# Mutating a helical minibinder against a bacterial ThiS family protein

The binder covers a mixed surface on this ThiS family protein: strands bearing aromatic side chains, bordered by a short helical stretch and largely polar loops. The 66-residue minibinder lays two helices across it.

Target sequence: MPRITFTPHLRKHLRCDDQVVAGRTVREILDVLFAANPPLRGYLVDDQGRLRQHVAIFVGNTMIADRILQSDPVPDGGEVYIFQALSGG

Starting binder: SLSPEEMIEIIKKAMIIAFRLWKLLKKILKEKGASEEVEEIVDELIEIVITALQSRLQFYKELRDQ

Modelled complex:
């Protein structure tokens, strides 16, 4: 299962600890995270489900390419890093 | 001066290099037994750097597409 790493702002403000989450794409992983922690959605995506302008996501050592649908594949045992430095904008 | 396309490529490279450097630094800090406070400062720094670069990347992508 993929391992998810959150940056300090998300960990402190939303109590999002590093965790292991099922999913074969970034979007599948995000949907699991949002279901468990609904406030996280507004920090990462807009009303259309697109990544907010200042949010960055890495899979392994690669920045994701699909910011609209987050369809990027995540291998089993893969690492996902979510960067968001600003609370609420 | 650089075109929006050239800025996009430079910023992408900077983000990837910064991210890889951060992962290496975290590994070294854990091996050396660095304090939790030091690790938190390093994490906060990369968070600011990556998110600022991401915002600039989107700015130049929008400028390119106009």
């Amino acid at each position: 299962m993929p391992r998810i790493t959150f940056t300090p702002h998300l960990r402190k403000h939303l109590r999002c600890d590093d965790q292991v989450v099922a999913g074969r794409t970034v979007r599948e992983i995000l949907d699991v995270l949002f279901a468990a922690n609904p406030p996280l959605r507004g920090y990462l995506v807009d009303d259309q489900g697109r990544l907010r302008q200042h949010v960055a996501i890495f899979v392994g050592n690669t920045m994701i390419a699909d910011r609209i649908l987050q369809s990027d594949p995540v291998p089993d045992g893969g690492e996902v890093y979510i960067f968001q430095a600003l609370s609420g904008g | 001066s650089l075109s929006p396309e050239e800025m996009i490529e430079i910023i992408k490279k900077a983000m990837i290099i910064a991210f890889r450097l951060w992962k290496l630094l975290k590994k070294i800090l854990k091996e050396k037994g660095a304090s939790e406070e030091v690790e938190e400062i390093v994490d906060e720094l990369i968070e600011i750097v990556i998110t600022a670069l991401q915002s600039r990347l989107q700015f130049y992508k929008e400028l390119r597409d106009q």

All structures and changes in binding here come from a computational model's assessment of predicted interfaces, and none is measured. Each design is compared with the baseline, the best design so far, and replaces it only if favored. Target residues are labeled as such; all others belong to the binder.

## M15F and Q58Y

M15, on helix 1, touches target M63, while Q58, on helix 2, meets target Q53 and R67. The calculation strongly disfavors this pair. F15 adds target A56 and F58, and Y58 hydrogen-bonds to target R67, but E44 and E47 lose polar contacts. The larger rings may disturb the fit elsewhere.

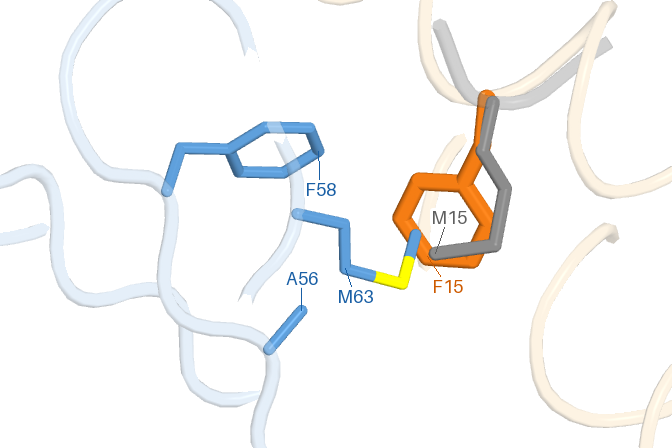
M15F beside target A56, F58 and M63, with the old side chain gray, the new one orange and target residues blue. Here and below, any dashes link polar atoms that lie close in one sampled model; the text follows the consensus of the predictions, so the two can differ.

## F19L and D43N

F19, on helix 1, sits against target F58, N61, Y81 and F83. D43, on helix 2, touches target P8 and forms a salt bridge with target R11. The calculation is indifferent, so the baseline stays. L19 keeps all three aromatic partners, and N43 loses the bridge. Neither the ring nor the charge seems essential.

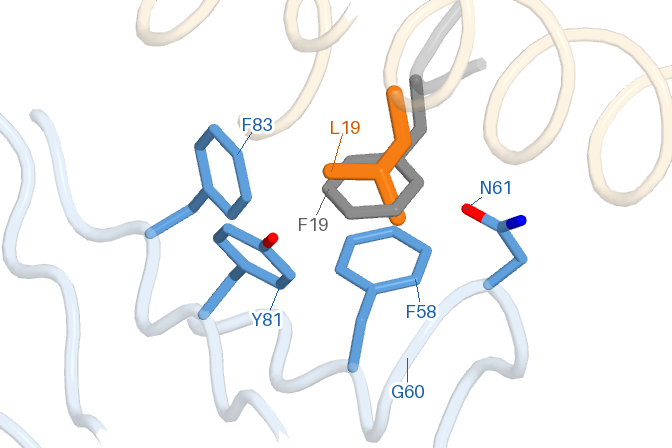
F19L among target F58, N61, Y81 and F83.

## E47Q and F59R

On helix 2, E47 hydrogen-bonds to target T7 and the backbone of target H9, also touching target P8, Q84 and A85. F59 only grazes target Q53. The calculation favors this design, which becomes the baseline. Q47 keeps both hydrogen bonds, and R59 remains peripheral. A neutral amide may be easier to bury than a carboxylate, though neither mutation is tested alone.

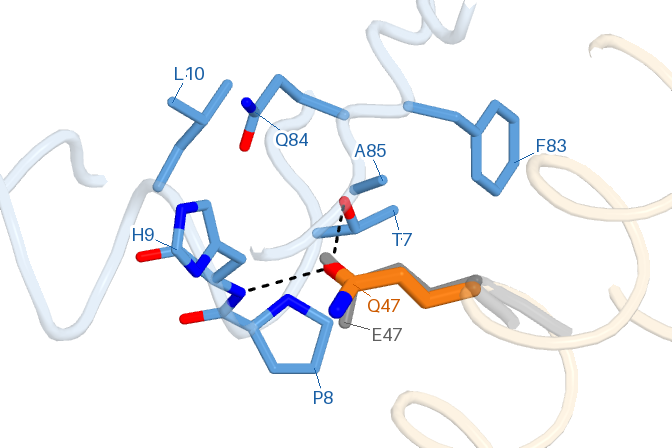
E47Q near target T7, P8, H9 and Q84.

## F19T and I50L

F19 lies in the target's aromatic patch, and I50, on helix 2, shares target F58 and F83 with it. This combination is strongly disfavored. The binder repositions, with T19 retaining only target Y81 and L50 only target F83. Threonine is probably too small and polar to cover the patch.

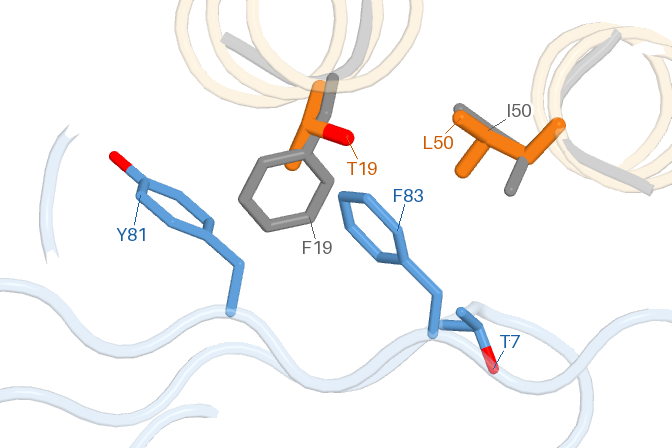
F19T and I50L with target T7, Y81 and F83, the old binder overlaid on the new pose.

## I50L and Q54M

I50 touches target F58 and F83; Q54, a turn further along, meets target H54, A56 and R67. The calculation disfavors the result. M54 spreads onto target V55, F83 and A85, but L50 loses target F58 and F19 loses target F83. The gains at 54 may not repay the thinner central packing.

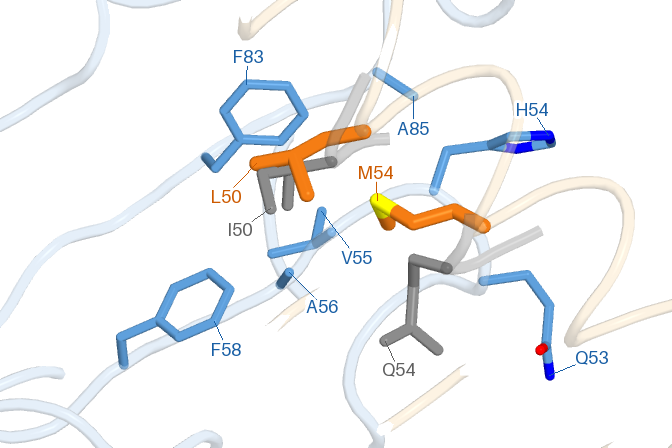
Q54M and I50L near target H54, A56, F58 and F83.

## R20Y and K23Q

On helix 1, R20 touches target N61. K23 hydrogen-bonds to that same residue, leans on target Y81 and pairs with target E79. These mutations are disfavored. Y20 finds no lasting partner, and Q23 makes just a hydrogen bond to target Y81. Losing the salt bridge is a plausible cost.

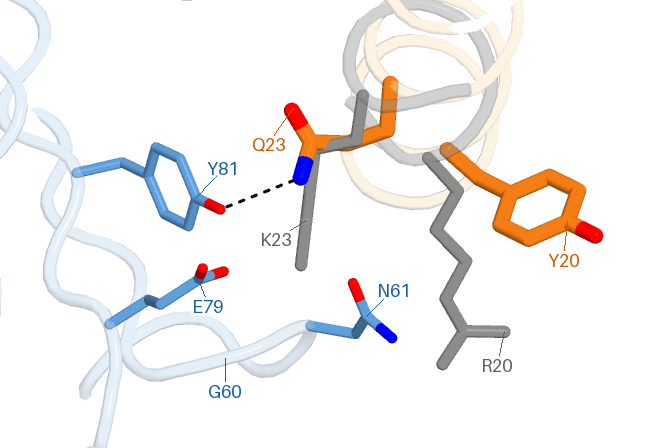
K23Q and R20Y near target N61, E79 and Y81.

## M15W and I50M

M15 rests against target M63, and I50 against target F58 and F83. The calculation strongly disfavors replacing them this way. The model cannot place the binder reliably, so there are no contacts to interpret. Tryptophan may simply be too bulky here.

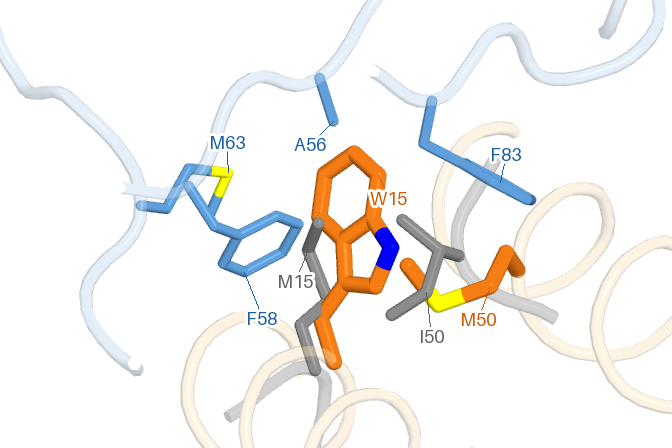
I50M and M15W with target A56, F58, M63 and F83.

## F19H and I50V

F19 and I50 together cover target F58 and F83. Again the design is strongly disfavored. H19 keeps its aromatic neighbors and hydrogen-bonds to the backbone of target G60, while V50 loses target F58. One hydrogen bond probably cannot offset a more polar ring and a shorter side chain on this greasy surface.

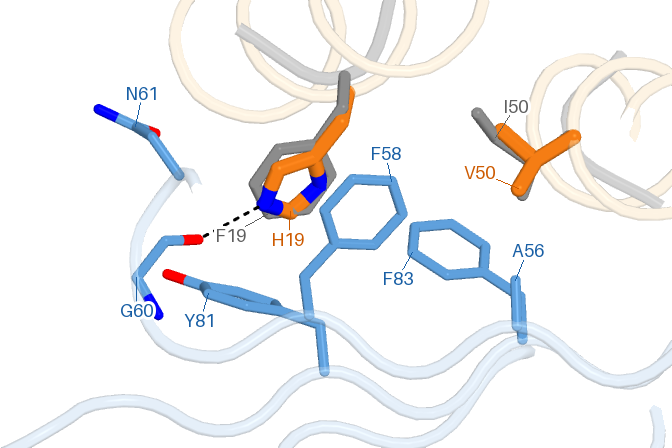
F19H and I50V near target F58, G60, Y81 and F83.

## K23G and S55T

K23 engages target N61, E79 and Y81, and S55, on helix 2, hydrogen-bonds to target H54. The pair is heavily disfavored by the calculation. Neither new residue holds a contact, and the binder settles differently. Glycine removes the charged side chain and may also destabilize the helix.

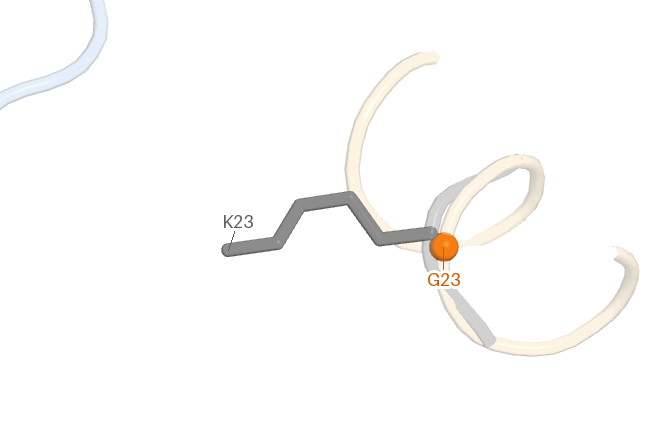
K23G, with the old binder overlaid on the new pose and no target residue close enough to draw.

## R20K and D43E

R20 contacts target N61, while D43 meets target P8 and R11. Both mutations preserve charge, and the design is disfavored. E43 keeps its partners, but K20 disengages and K23 loses its bridge to target E79. Altered side-chain lengths may unsettle the neighboring polar contacts.

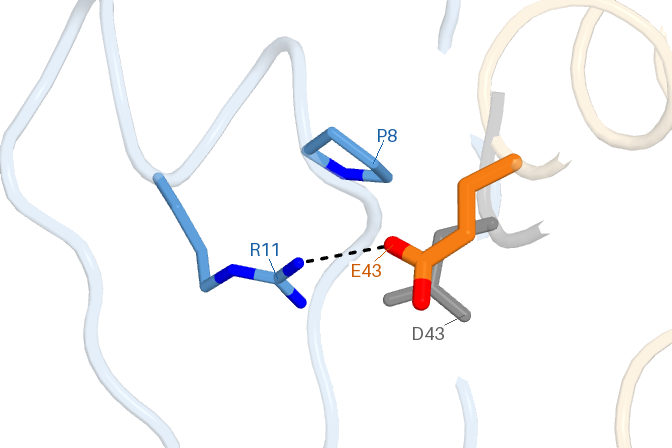
D43E beside target P8 and R11.

## K12R and F19E

K12, on helix 1, touches target M63, and F19 occupies the aromatic patch. The calculation comes down strongly against this design. R12 keeps its contact, whereas E19 retains only target F58 and F83. Burying a carboxylate against those rings is the likelier problem.

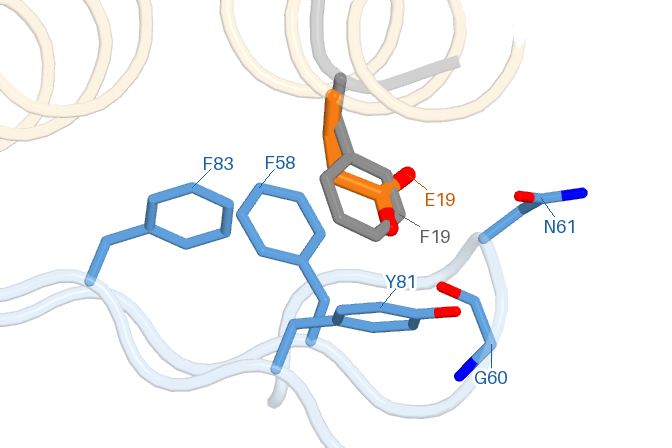
F19E among target F58, N61, Y81 and F83.

## K12W and I46F

K12 lies against target M63, and I46, on helix 2, against target F83. Putting aromatics at both is strongly disfavored. Each keeps its partner, and I16 gains target T62, so the contacts do not explain the drop.

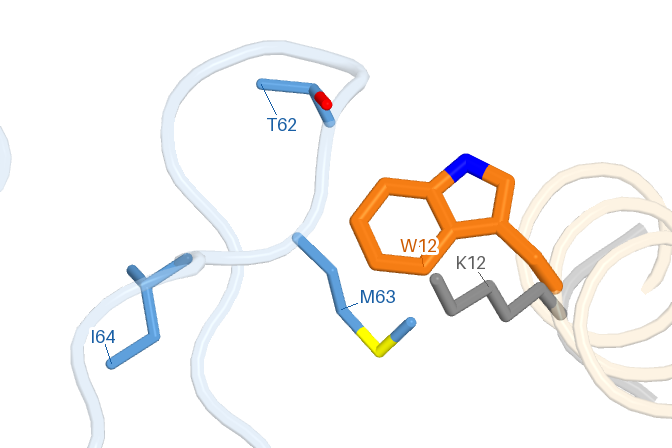
K12W near target T62, M63 and I64.

## F19I and Q54F

F19 contacts target F58, N61, Y81 and F83, and Q54 contacts target H54, A56 and R67. Favored by the calculation, this becomes the baseline. The binder shifts: I19 meets target T5, Y81 and F83, M15 moves onto target F58 and F83, and F54 spans target Q53, H54, V55, A56 and A85. The hydrophobic face may fit better this way, though the credit cannot be divided.

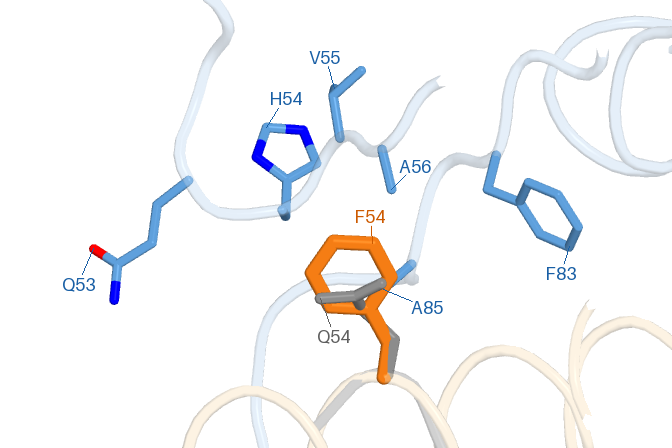
Q54F against target Q53, H54, V55, A56 and A85, the old binder overlaid on the new pose.

## M15L and K23N

M15 now sits on target F58 and F83, while K23 hydrogen-bonds to target T5 and pairs with target D18. The calculation disfavors the change. L15 keeps both rings, but N23 hardly reaches the target. As with glutamine and glycine, losing lysine's reach and charge may be responsible.

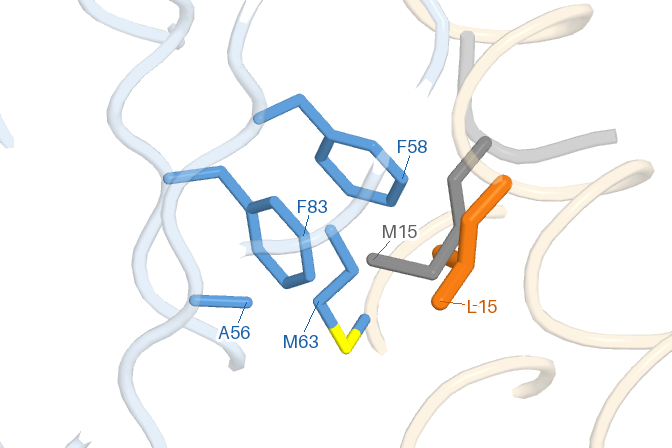
M15L near target A56, F58, M63 and F83.

## I19L and D43E

I19 touches target T5, Y81 and F83, and D43 now touches only target P8. This design is strongly disfavored. L19 trades target T5 for target F58, and E43 bridges to target R11, but R20 loses its hydrogen bond to target N61 and K23 its bridge to target D18. Leucine was tolerated earlier, so the new binding position or E43 may be the difference.

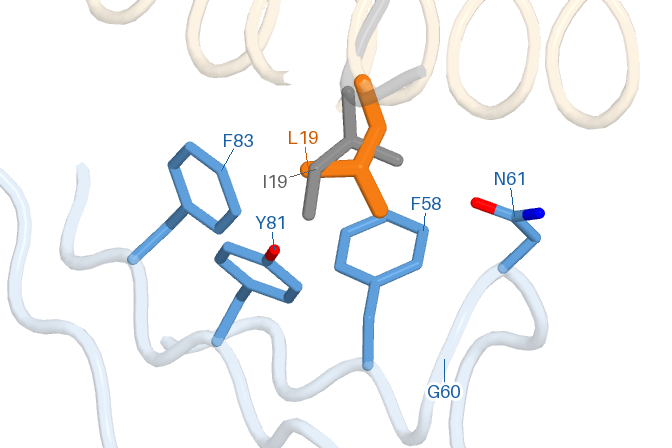
I19L near target F58, Y81 and F83, the old binder overlaid on the new pose.

## I50L and S55H

I50 contacts target T7 and F83, while S55 has no persistent partner. The calculation favors the pair, and both carry forward into the baseline. L50 keeps the same contacts, and H55 rests against target G89 and hydrogen-bonds to its backbone. That added contact is a plausible source of the gain, although L50, present in two disfavored designs, may suit this arrangement better.

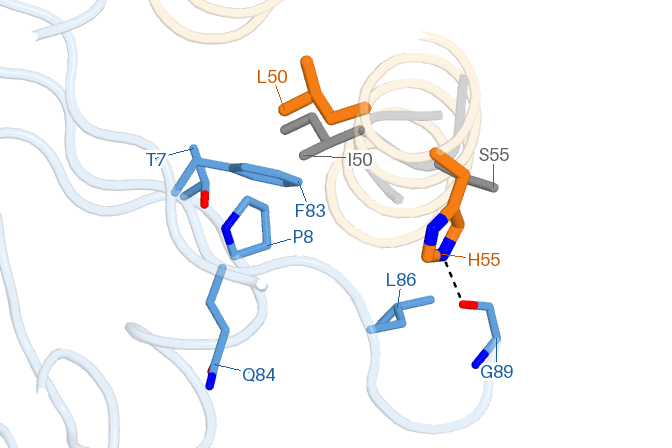
I50L and S55H near target T7, F83, L86 and G89.

## R20K and F54L

R20 hydrogen-bonds to target N61, and F54 covers target Q53 through A56, plus target F83 and A85. The calculation sees little difference, leaving the baseline unchanged. K20 keeps the bond and adds target Y81, while L54 retains only target H54 and F83. Gains elsewhere, including M15 against target M63, may compensate.

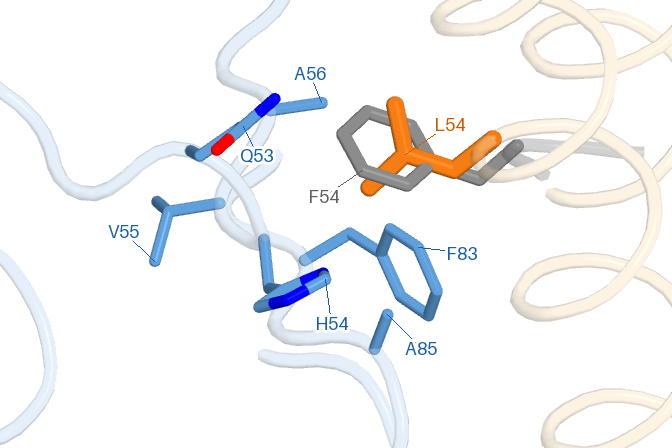
F54L near target H54, A56, F83 and A85.

## Q58F and K61L

Late in helix 2, Q58 brushes target Q53, and K61 brushes target M63. Making both hydrophobic is disfavored. F58 of the binder settles against target Q53, but L61 finds no partner and F54 loses target A85. These edge positions probably bury too little to reward nonpolar side chains.

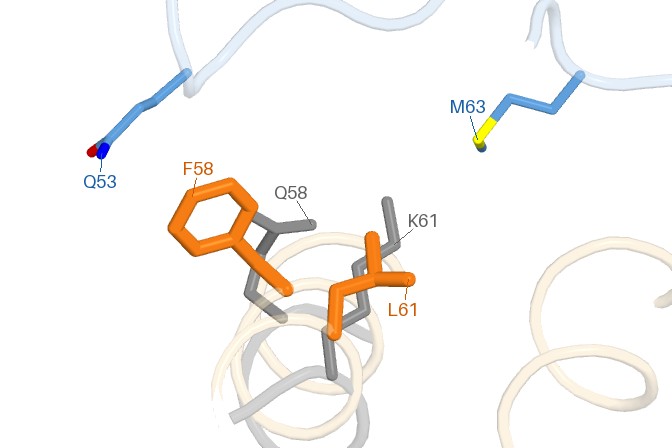
Q58F and K61L with target Q53 and M63.

## I41M and I46V

On helix 2, I41 makes no regular contact with the target, and I46 touches target P8. The calculation is neutral, and the baseline stands. M41 stays out of the interface and V46 still reaches target P8, which may explain the tolerance.

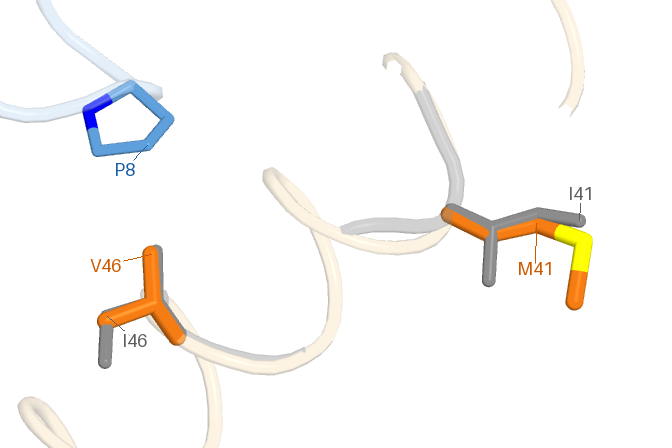
I46V and I41M, with target P8.

## The resulting binder

The best design combines F19I, E47Q, I50L, Q54F, S55H and F59R. The calculation strongly favors it over the start, and its interface is predicted with confidence.

Final binder: SLSPEEMIEIIKKAMIIAIRLWKLLKKILKEKGASEEVEEIVDELIQIVLTALFHRLQRYKELRDQ

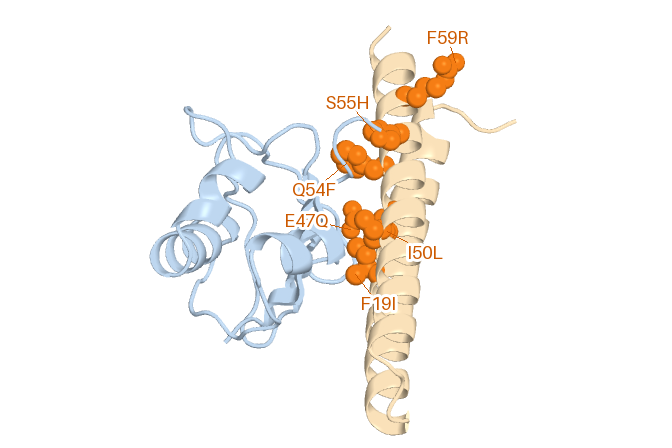
The final complex, with the target pale blue, the binder pale orange and side chains that differ from the start as orange spheres.

## What this target wants

The predictions favor a hydrophobic center, with M15, I16, I19 and L50 covering target F58, Y81 and F83. Position 19 needs a sizable nonpolar side chain, and the best choice appears to depend on how the binder sits. F54 extends this face toward target H54 and A56, though leucine is tolerated there alongside R20K.

Around the rim, the model prefers well-placed polar groups: a basic residue at 20 for target N61, lysine at 23 for target T5 and E79, glutamine at 47 for the backbone of target H9 and Q84, and histidine at 55 for target G89. W22, D43 and I46 surround target P8.

The predictions argue against polar or charged residues at 19, replacing K23, lengthening D43 to glutamate, and adding aromatics at 12, 15, 46 or 58. Because every mutation comes with a partner, these preferences are inferences from pairs.